Designing a nanobody against ferrous iron transport protein A

An aspartate stands out from a helix of bacterial ferrous iron transport protein A, a negative charge at a site that also offers loops, strand backbone and small nonpolar side chains. This protein is the target, and the binder is a nanobody. Every structure and binding effect described here, however plausible, is computed rather than measured.

Target sequence: MNTPATVSLDQLPAGAKAVVRQLRGGRELVNRLAAMGLTEGARLAVLQNTGRGPMLVSVRDTRIALGRGEAIKILVEAVAA

Starting nanobody: EVQLVESGGGLVQAGGSLRLSCAASGRTSGISTMGWFRQAPGKERTFVARIRWDSGSTYYADSVKGRFTISRDNAKNTVYLQMNSLKPEDTAIYYCAALVLLPSGDVRLYWGQGTQVTVSS

Numbering is sequential along each chain and follows no antibody scheme. At the start, Arg50 in the binder's CDR2 loop forms a salt bridge with that aspartate, Asp10. CDR1 rests on target Pro13, while CDR3 hydrogen-bonds to the backbone of target Lys17 and Val79 and covers nearby nonpolar residues. Each round edits the incumbent, the best design so far.

1. What happens when S104Y and L109Y put tyrosines into CDR3? Prediction: the modelled interaction gets much weaker. Binder Ser104 originally hydrogen-bonds through its backbone to target Lys17, and binder Leu109 lies against target Val7. The variant cannot be placed reliably, so crowding by either ring is only a possible explanation.

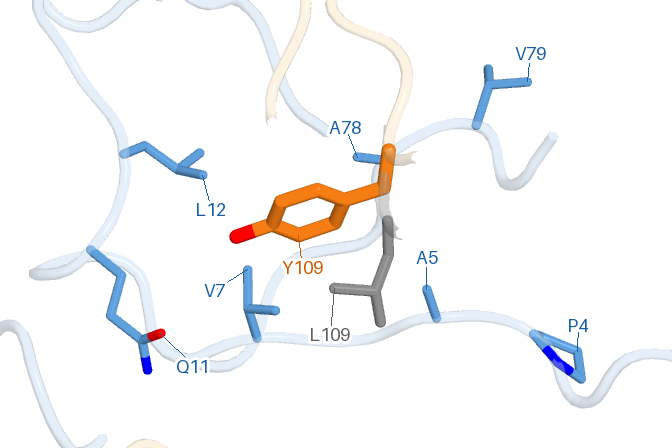
L109Y is shown near target Val7, Ala78 and Val79, with the old side chain gray, the new one orange and target residues blue. Throughout, dashed lines are the polar contacts of just the one model drawn; the discussion ignores those that don't recur across predictions.

2. How does the nanobody fare with R52H and S104P? Prediction: it is expected to be a far weaker binder. No dependable complex emerges. Histidine may fall short of target Asn49 and Gly51, which binder Arg52 reaches, and proline may distort the binder backbone beside target Lys17. Either edit could be responsible.

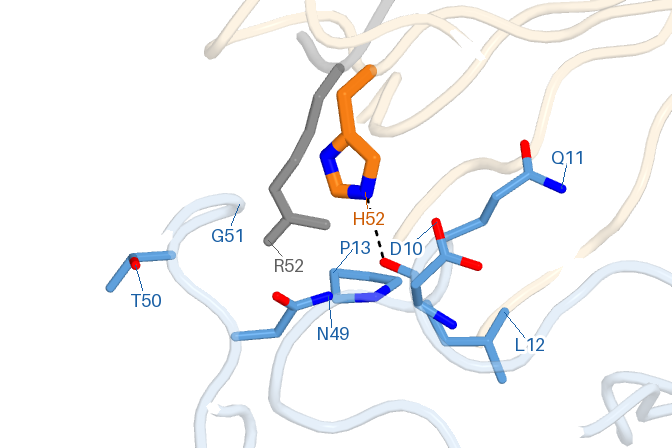
R52H is shown with target Asp10, Gln11, Asn49 and Gly51.

3. What follows from G105A and L109F, both in CDR3? Prediction: the pair is predicted to be highly damaging. Binder Gly105 pairs backbone to backbone with target Lys17, and binder Leu109 touches target Val7. Both edits add bulk, but the variant's placement is too uncertain for contacts to explain the loss.

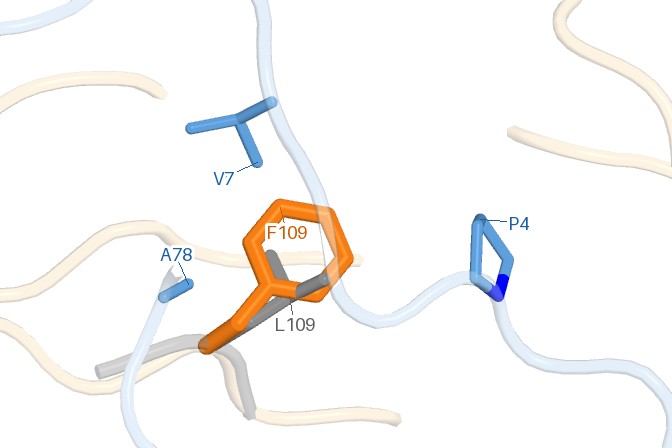
L109F, laid onto the earlier design's pose, appears beside target Pro4, Val7 and Ala78.

4. What if L109F comes with R52Q instead? Prediction: a weaker binder is expected, so the starting design stays. Binder Phe109 meets target Pro4 and Val7 and makes backbone hydrogen bonds with Val79 and Ala81, though binder Arg108 leaves target Val79. Binder Gln52 only grazes target Asp10 and Asn49, and losing arginine's hydrogen bond to Asn49 may outweigh the gains.

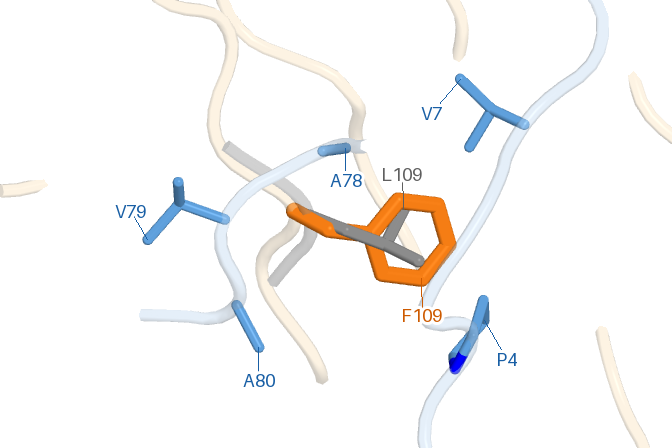
L109F is shown among target Pro4, Val7 and Val79.

5. What does removing a CDR3 charge with D106N do? Prediction: the edit is predicted to be beneficial, and it joins the incumbent. Binder Asn106 lies against target Val79 just as the aspartate does, while binder Thr33 gains a hydrogen bond to the backbone of target Gln11. A neutral amide may sit more comfortably than a carboxylate beside valine.

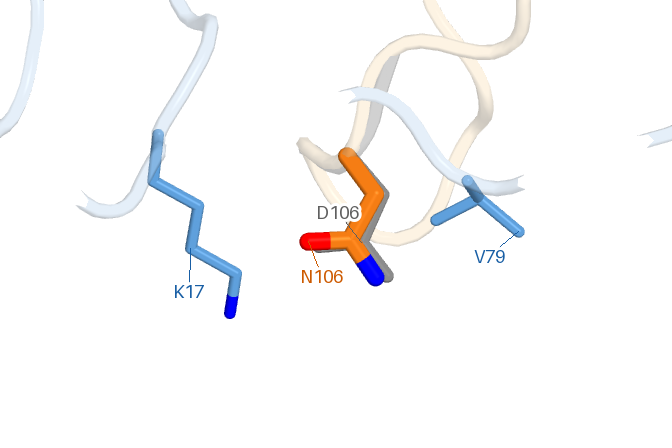
D106N is shown with target Lys17 and Val79.

6. How do the nonpolar replacements S57I and R108L compare? Prediction: the modelled interaction gets weaker. In CDR2, Ile57 trades serine's hydrogen bond to the target Gly51 backbone for packing against target Gly51 and Arg52. In CDR3, Leu108 keeps target Val79 but gives up Ala80 and Ala81. Binder Ser55, Ser104 and Asn106 also lose contacts, which a new backbone bond from binder Leu109 to target Ala81 apparently cannot offset.

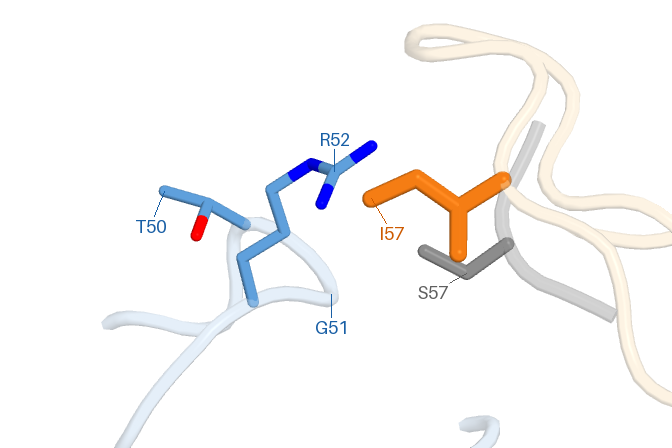
S57I is shown beside target Thr50, Gly51 and Arg52.

7. What is the effect of S32V in CDR1? Prediction: it is predicted to be deleterious. Binder Val32 still touches target Pro13, but hydrogen bonds from binder Thr33 to target Gln11 and from binder Ser55 to target Arg52 disappear. The branched side chain may nudge the neighbouring loops out of position.

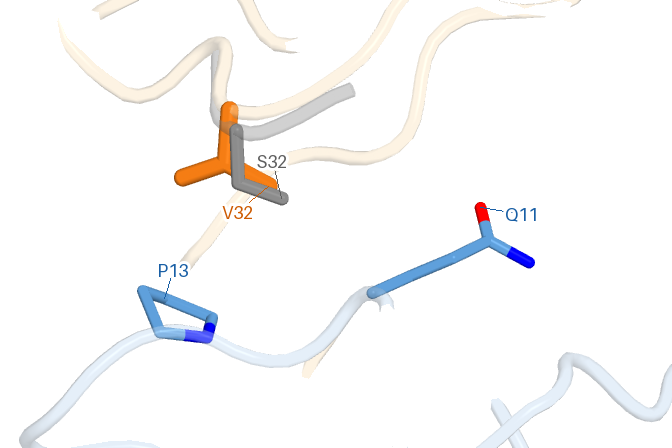
S32V is shown with target Gln11 and Pro13.

8. Where do S57T and Y59E in CDR2 lead? Prediction: the variant is expected to be a much weaker binder. Binder Thr57 only brushes target Gly51 and Arg52. Binder Tyr59 rests on target Ile72, whereas Glu59 brings a negative charge close to target Asp10. The salt bridge from binder Arg50 vanishes, along with contacts from binder Thr33 and Arg52. Repulsion is a likely cause, though Y59E is not tested alone.

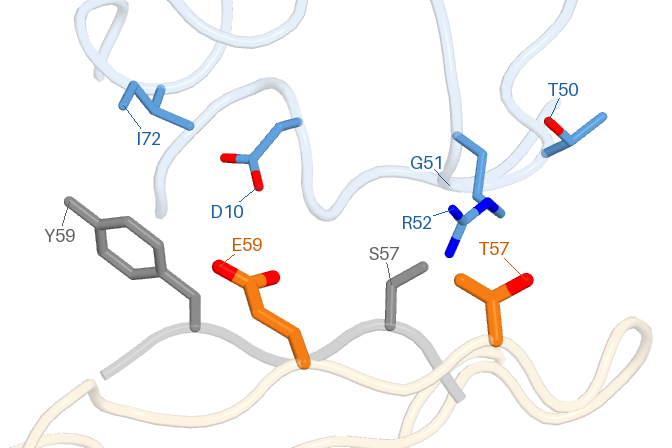
S57T and Y59E are shown with target Asp10, Gly51, Arg52 and Ile72.

9. What comes of swapping hydroxyl side chains for valines with T33V and S57V? Prediction: the pair is predicted to be advantageous, and both edits are carried forward. Binder Val33 stays against target Gln11, and binder Val57 lies on target Arg52. Hydrogen bonds from binder positions 33, 55 and 57 are lost, as is binder Leu109's contact with target Val7. Burying fewer polar groups may compensate, but the contacts alone do not explain the gain.

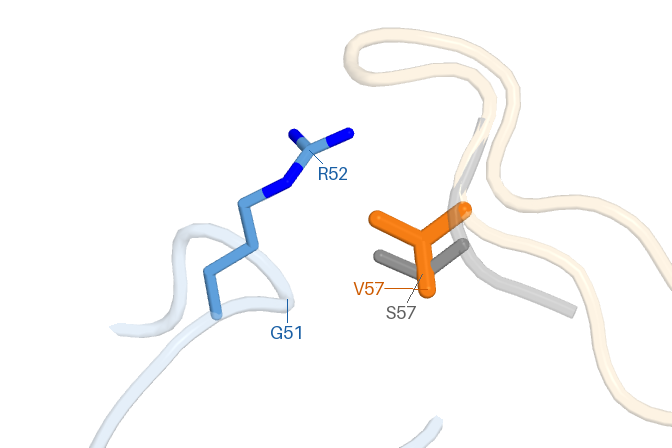
S57V is shown beside target Gly51 and Arg52.

10. How does the incumbent respond to V57E and G105M? Prediction: together they are predicted to be neutral, and neither is kept. Binder Glu57 touches target Gly51 in place of Arg52, forming no salt bridge. Binder Met105 retains the backbone bond with target Lys17 and adds packing against Gly15 and Lys17. The effects may cancel, or both may be small.

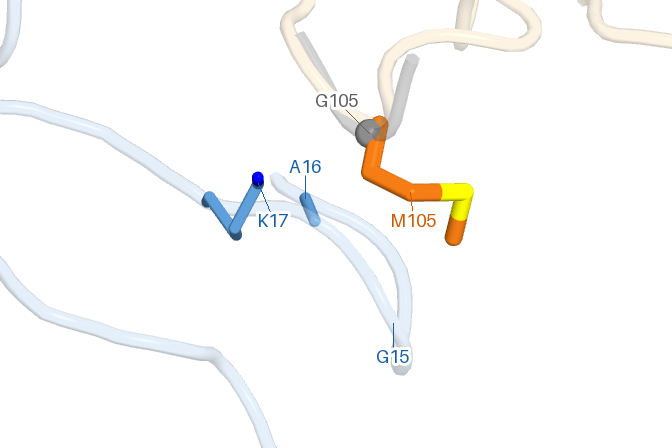
G105M is shown with target Gly15, Ala16 and Lys17.

11. What about R108Y and Y110N at the end of CDR3? Prediction: the modelled interaction gets far weaker. Binder Arg108 spans target Val79 to Ala81, but Tyr108 reaches only Ala81. Binder Asn110 has no lasting contact to replace tyrosine's with Ala81, and binder Val107 loses target Leu12. This stretch of CDR3 seems to loosen as a whole.

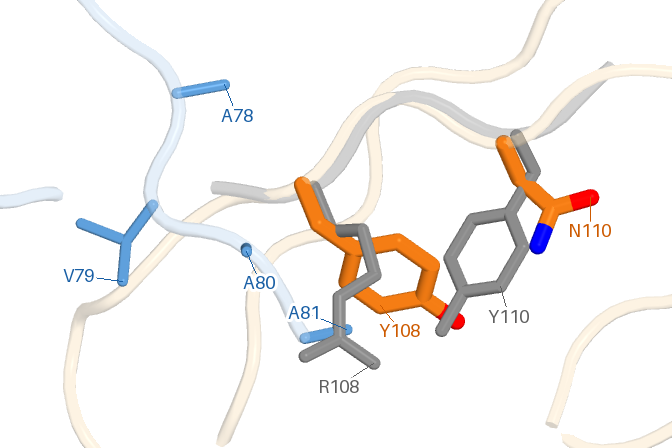
R108Y and Y110N are shown along target Ala78 to Ala81.

12. What does R50N do on its own? Prediction: it is predicted to be severely damaging. Binder Arg50 pairs with target Asp10 and leans on Gln11, and with asparagine there is no reliable bound arrangement. A short, neutral side chain cannot make the salt bridge, which suggests that this pairing anchors the interface.

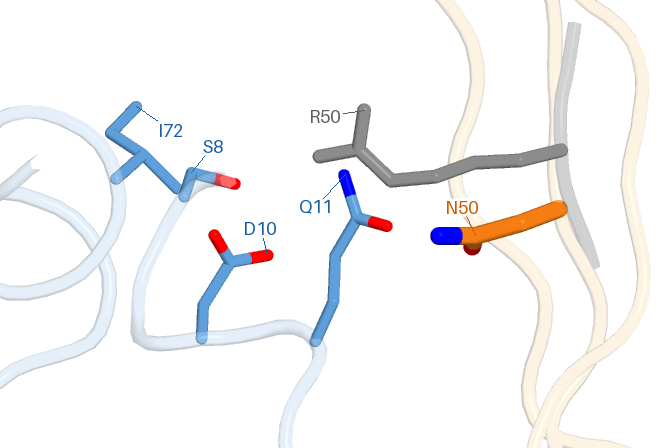
R50N is shown with target Ser8, Asp10, Gln11 and Ile72.

13. Does removing a hydroxyl with Y59F matter? Prediction: the edit is predicted to be tolerated, with no clear gain, so the incumbent stands. Binder Phe59 rests on target Ile72 as tyrosine does, implying that the ring supplies the contact.

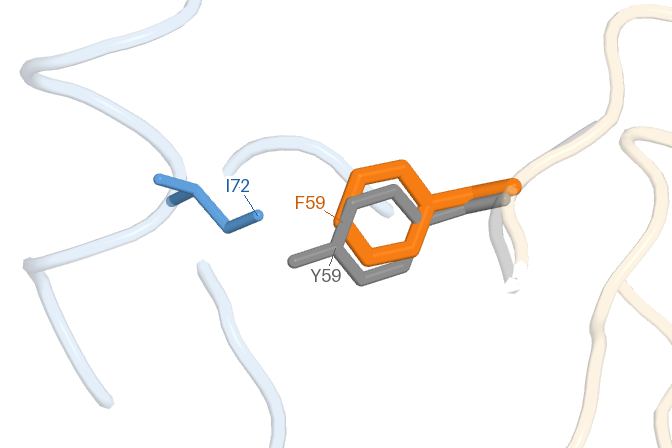
Y59F is shown next to target Ile72.

14. How do L101Y and R108L fare together? Prediction: a far weaker binder is expected. In the incumbent, Leu101 nestles against target Pro13, Gly15 and Ala16, and Arg108 follows the target's C-terminal residues. The variant has no trustworthy placement. Tyrosine may be too large, but R108L also features in the setback of round 6, so the blame cannot be assigned.

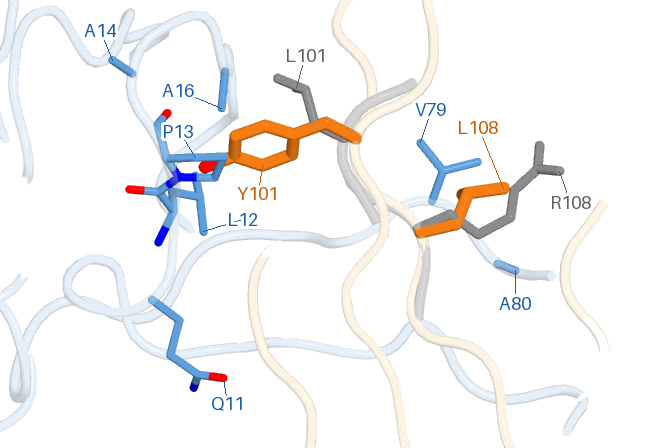
L101Y and R108L, laid onto the earlier design's pose, appear with target Pro13, Ala16, Val79 and Ala80.

15. What results from pairing S32A with G105F? Prediction: the modelled interaction gets stronger, and the variant becomes the incumbent. Binder Ala32 keeps the contact with target Pro13. Binder Phe105 preserves the backbone bond to target Lys17 and now also packs against that residue. A ring on lysine's hydrocarbon stem could explain the gain, although either edit may contribute.

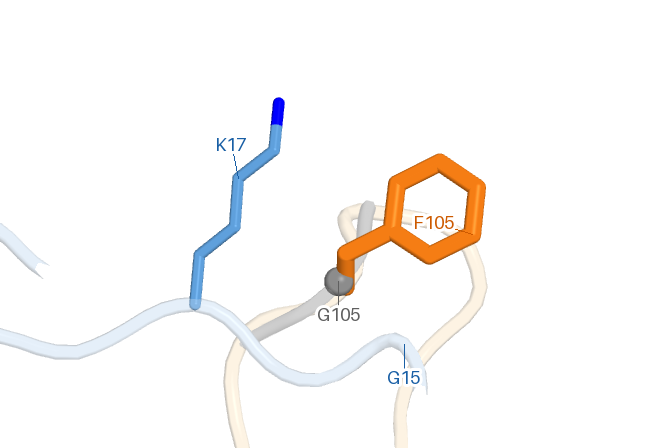
G105F is shown with target Gly15 and Lys17.

16. What happens when S55D places an acid near target Arg52? Prediction: the edit is predicted to be strongly deleterious. Binder Ser55, in CDR2, only skims target Thr50 and Arg52, yet the aspartate variant cannot be positioned with confidence. Such light contacts do not explain the loss, which might instead reflect a change in the loop's shape.

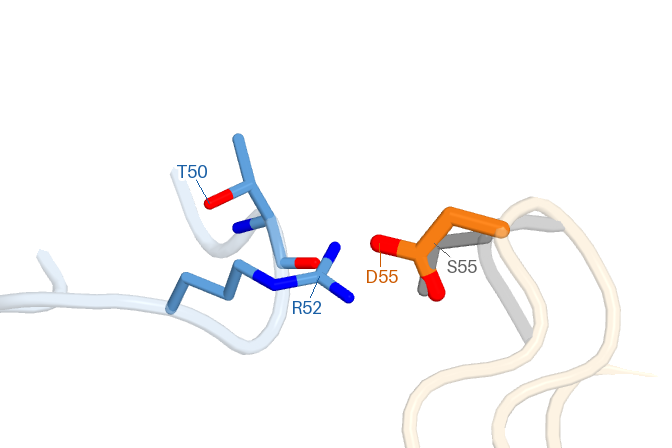
S55D, laid onto the earlier design's pose, appears near target Thr50 and Arg52.

17. What does a larger ring bring in Y110W? Prediction: the edit is predicted to be neutral and is not adopted. Binder Tyr110 touches target Ala81, while Trp110 makes no persistent contact, so that touch probably contributes little.

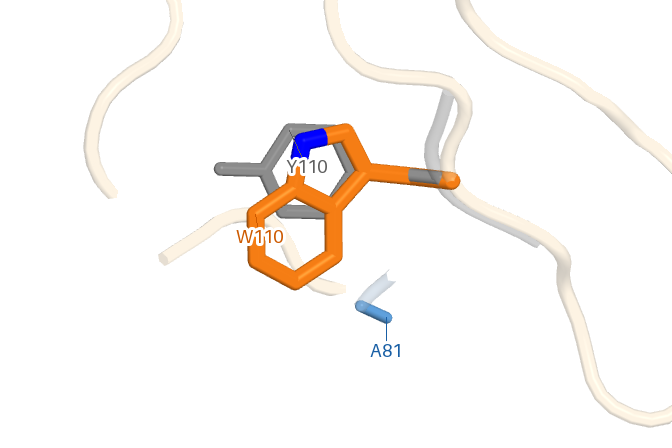
Y110W is shown with target Ala81.

The best design is the incumbent from round 15, carrying S32A, T33V, S57V, G105F and D106N. Its interface is modelled with confidence, and it is expected to be a much stronger binder than the starting nanobody.

Final sequence: EVQLVESGGGLVQAGGSLRLSCAASGRTSGIAVMGWFRQAPGKERTFVARIRWDSGVTYYADSVKGRFTISRDNAKNTVYLQMNSLKPEDTAIYYCAALVLLPSFNVRLYWGQGTQVTVSS

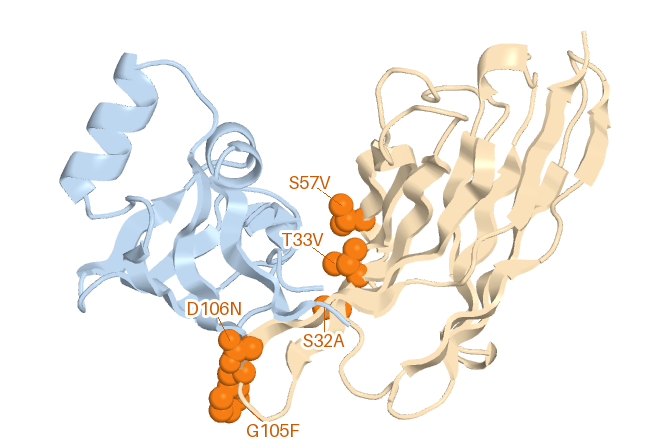
The whole final complex is shown with the target pale blue, the binder pale orange and the side chains that differ from the start as orange spheres.

For this target, the predictions favor an arginine at binder position 50 to pair with target Asp10, and probably another at 52 to hydrogen-bond with the target backbone at Asp10, Gln11 and Asn49. CDR3 holds the other side through backbone bonds from positions 105, 107 and 109 to target Lys17, Val79 and Ala81. Binder Leu99, Leu101 and Val107 supply aliphatic packing, and the long Arg108 lies along the target's C-terminus.

Around this core, the favored binder has a small residue at 32, valines at 33 and 57, an aromatic ring at 59, phenylalanine at 105 and a neutral amide at 106, although the gains involving 32, 33, 57 and 105 come only from paired edits. The predictions argue against asparagine at 50, valine at 32 and aspartate at 55. With less certainty about the individual edits, they also disfavor an acid at 59 near target Asp10, tyrosine at 101, and replacing the binder's Arg52, Ser104, Arg108 or Leu109.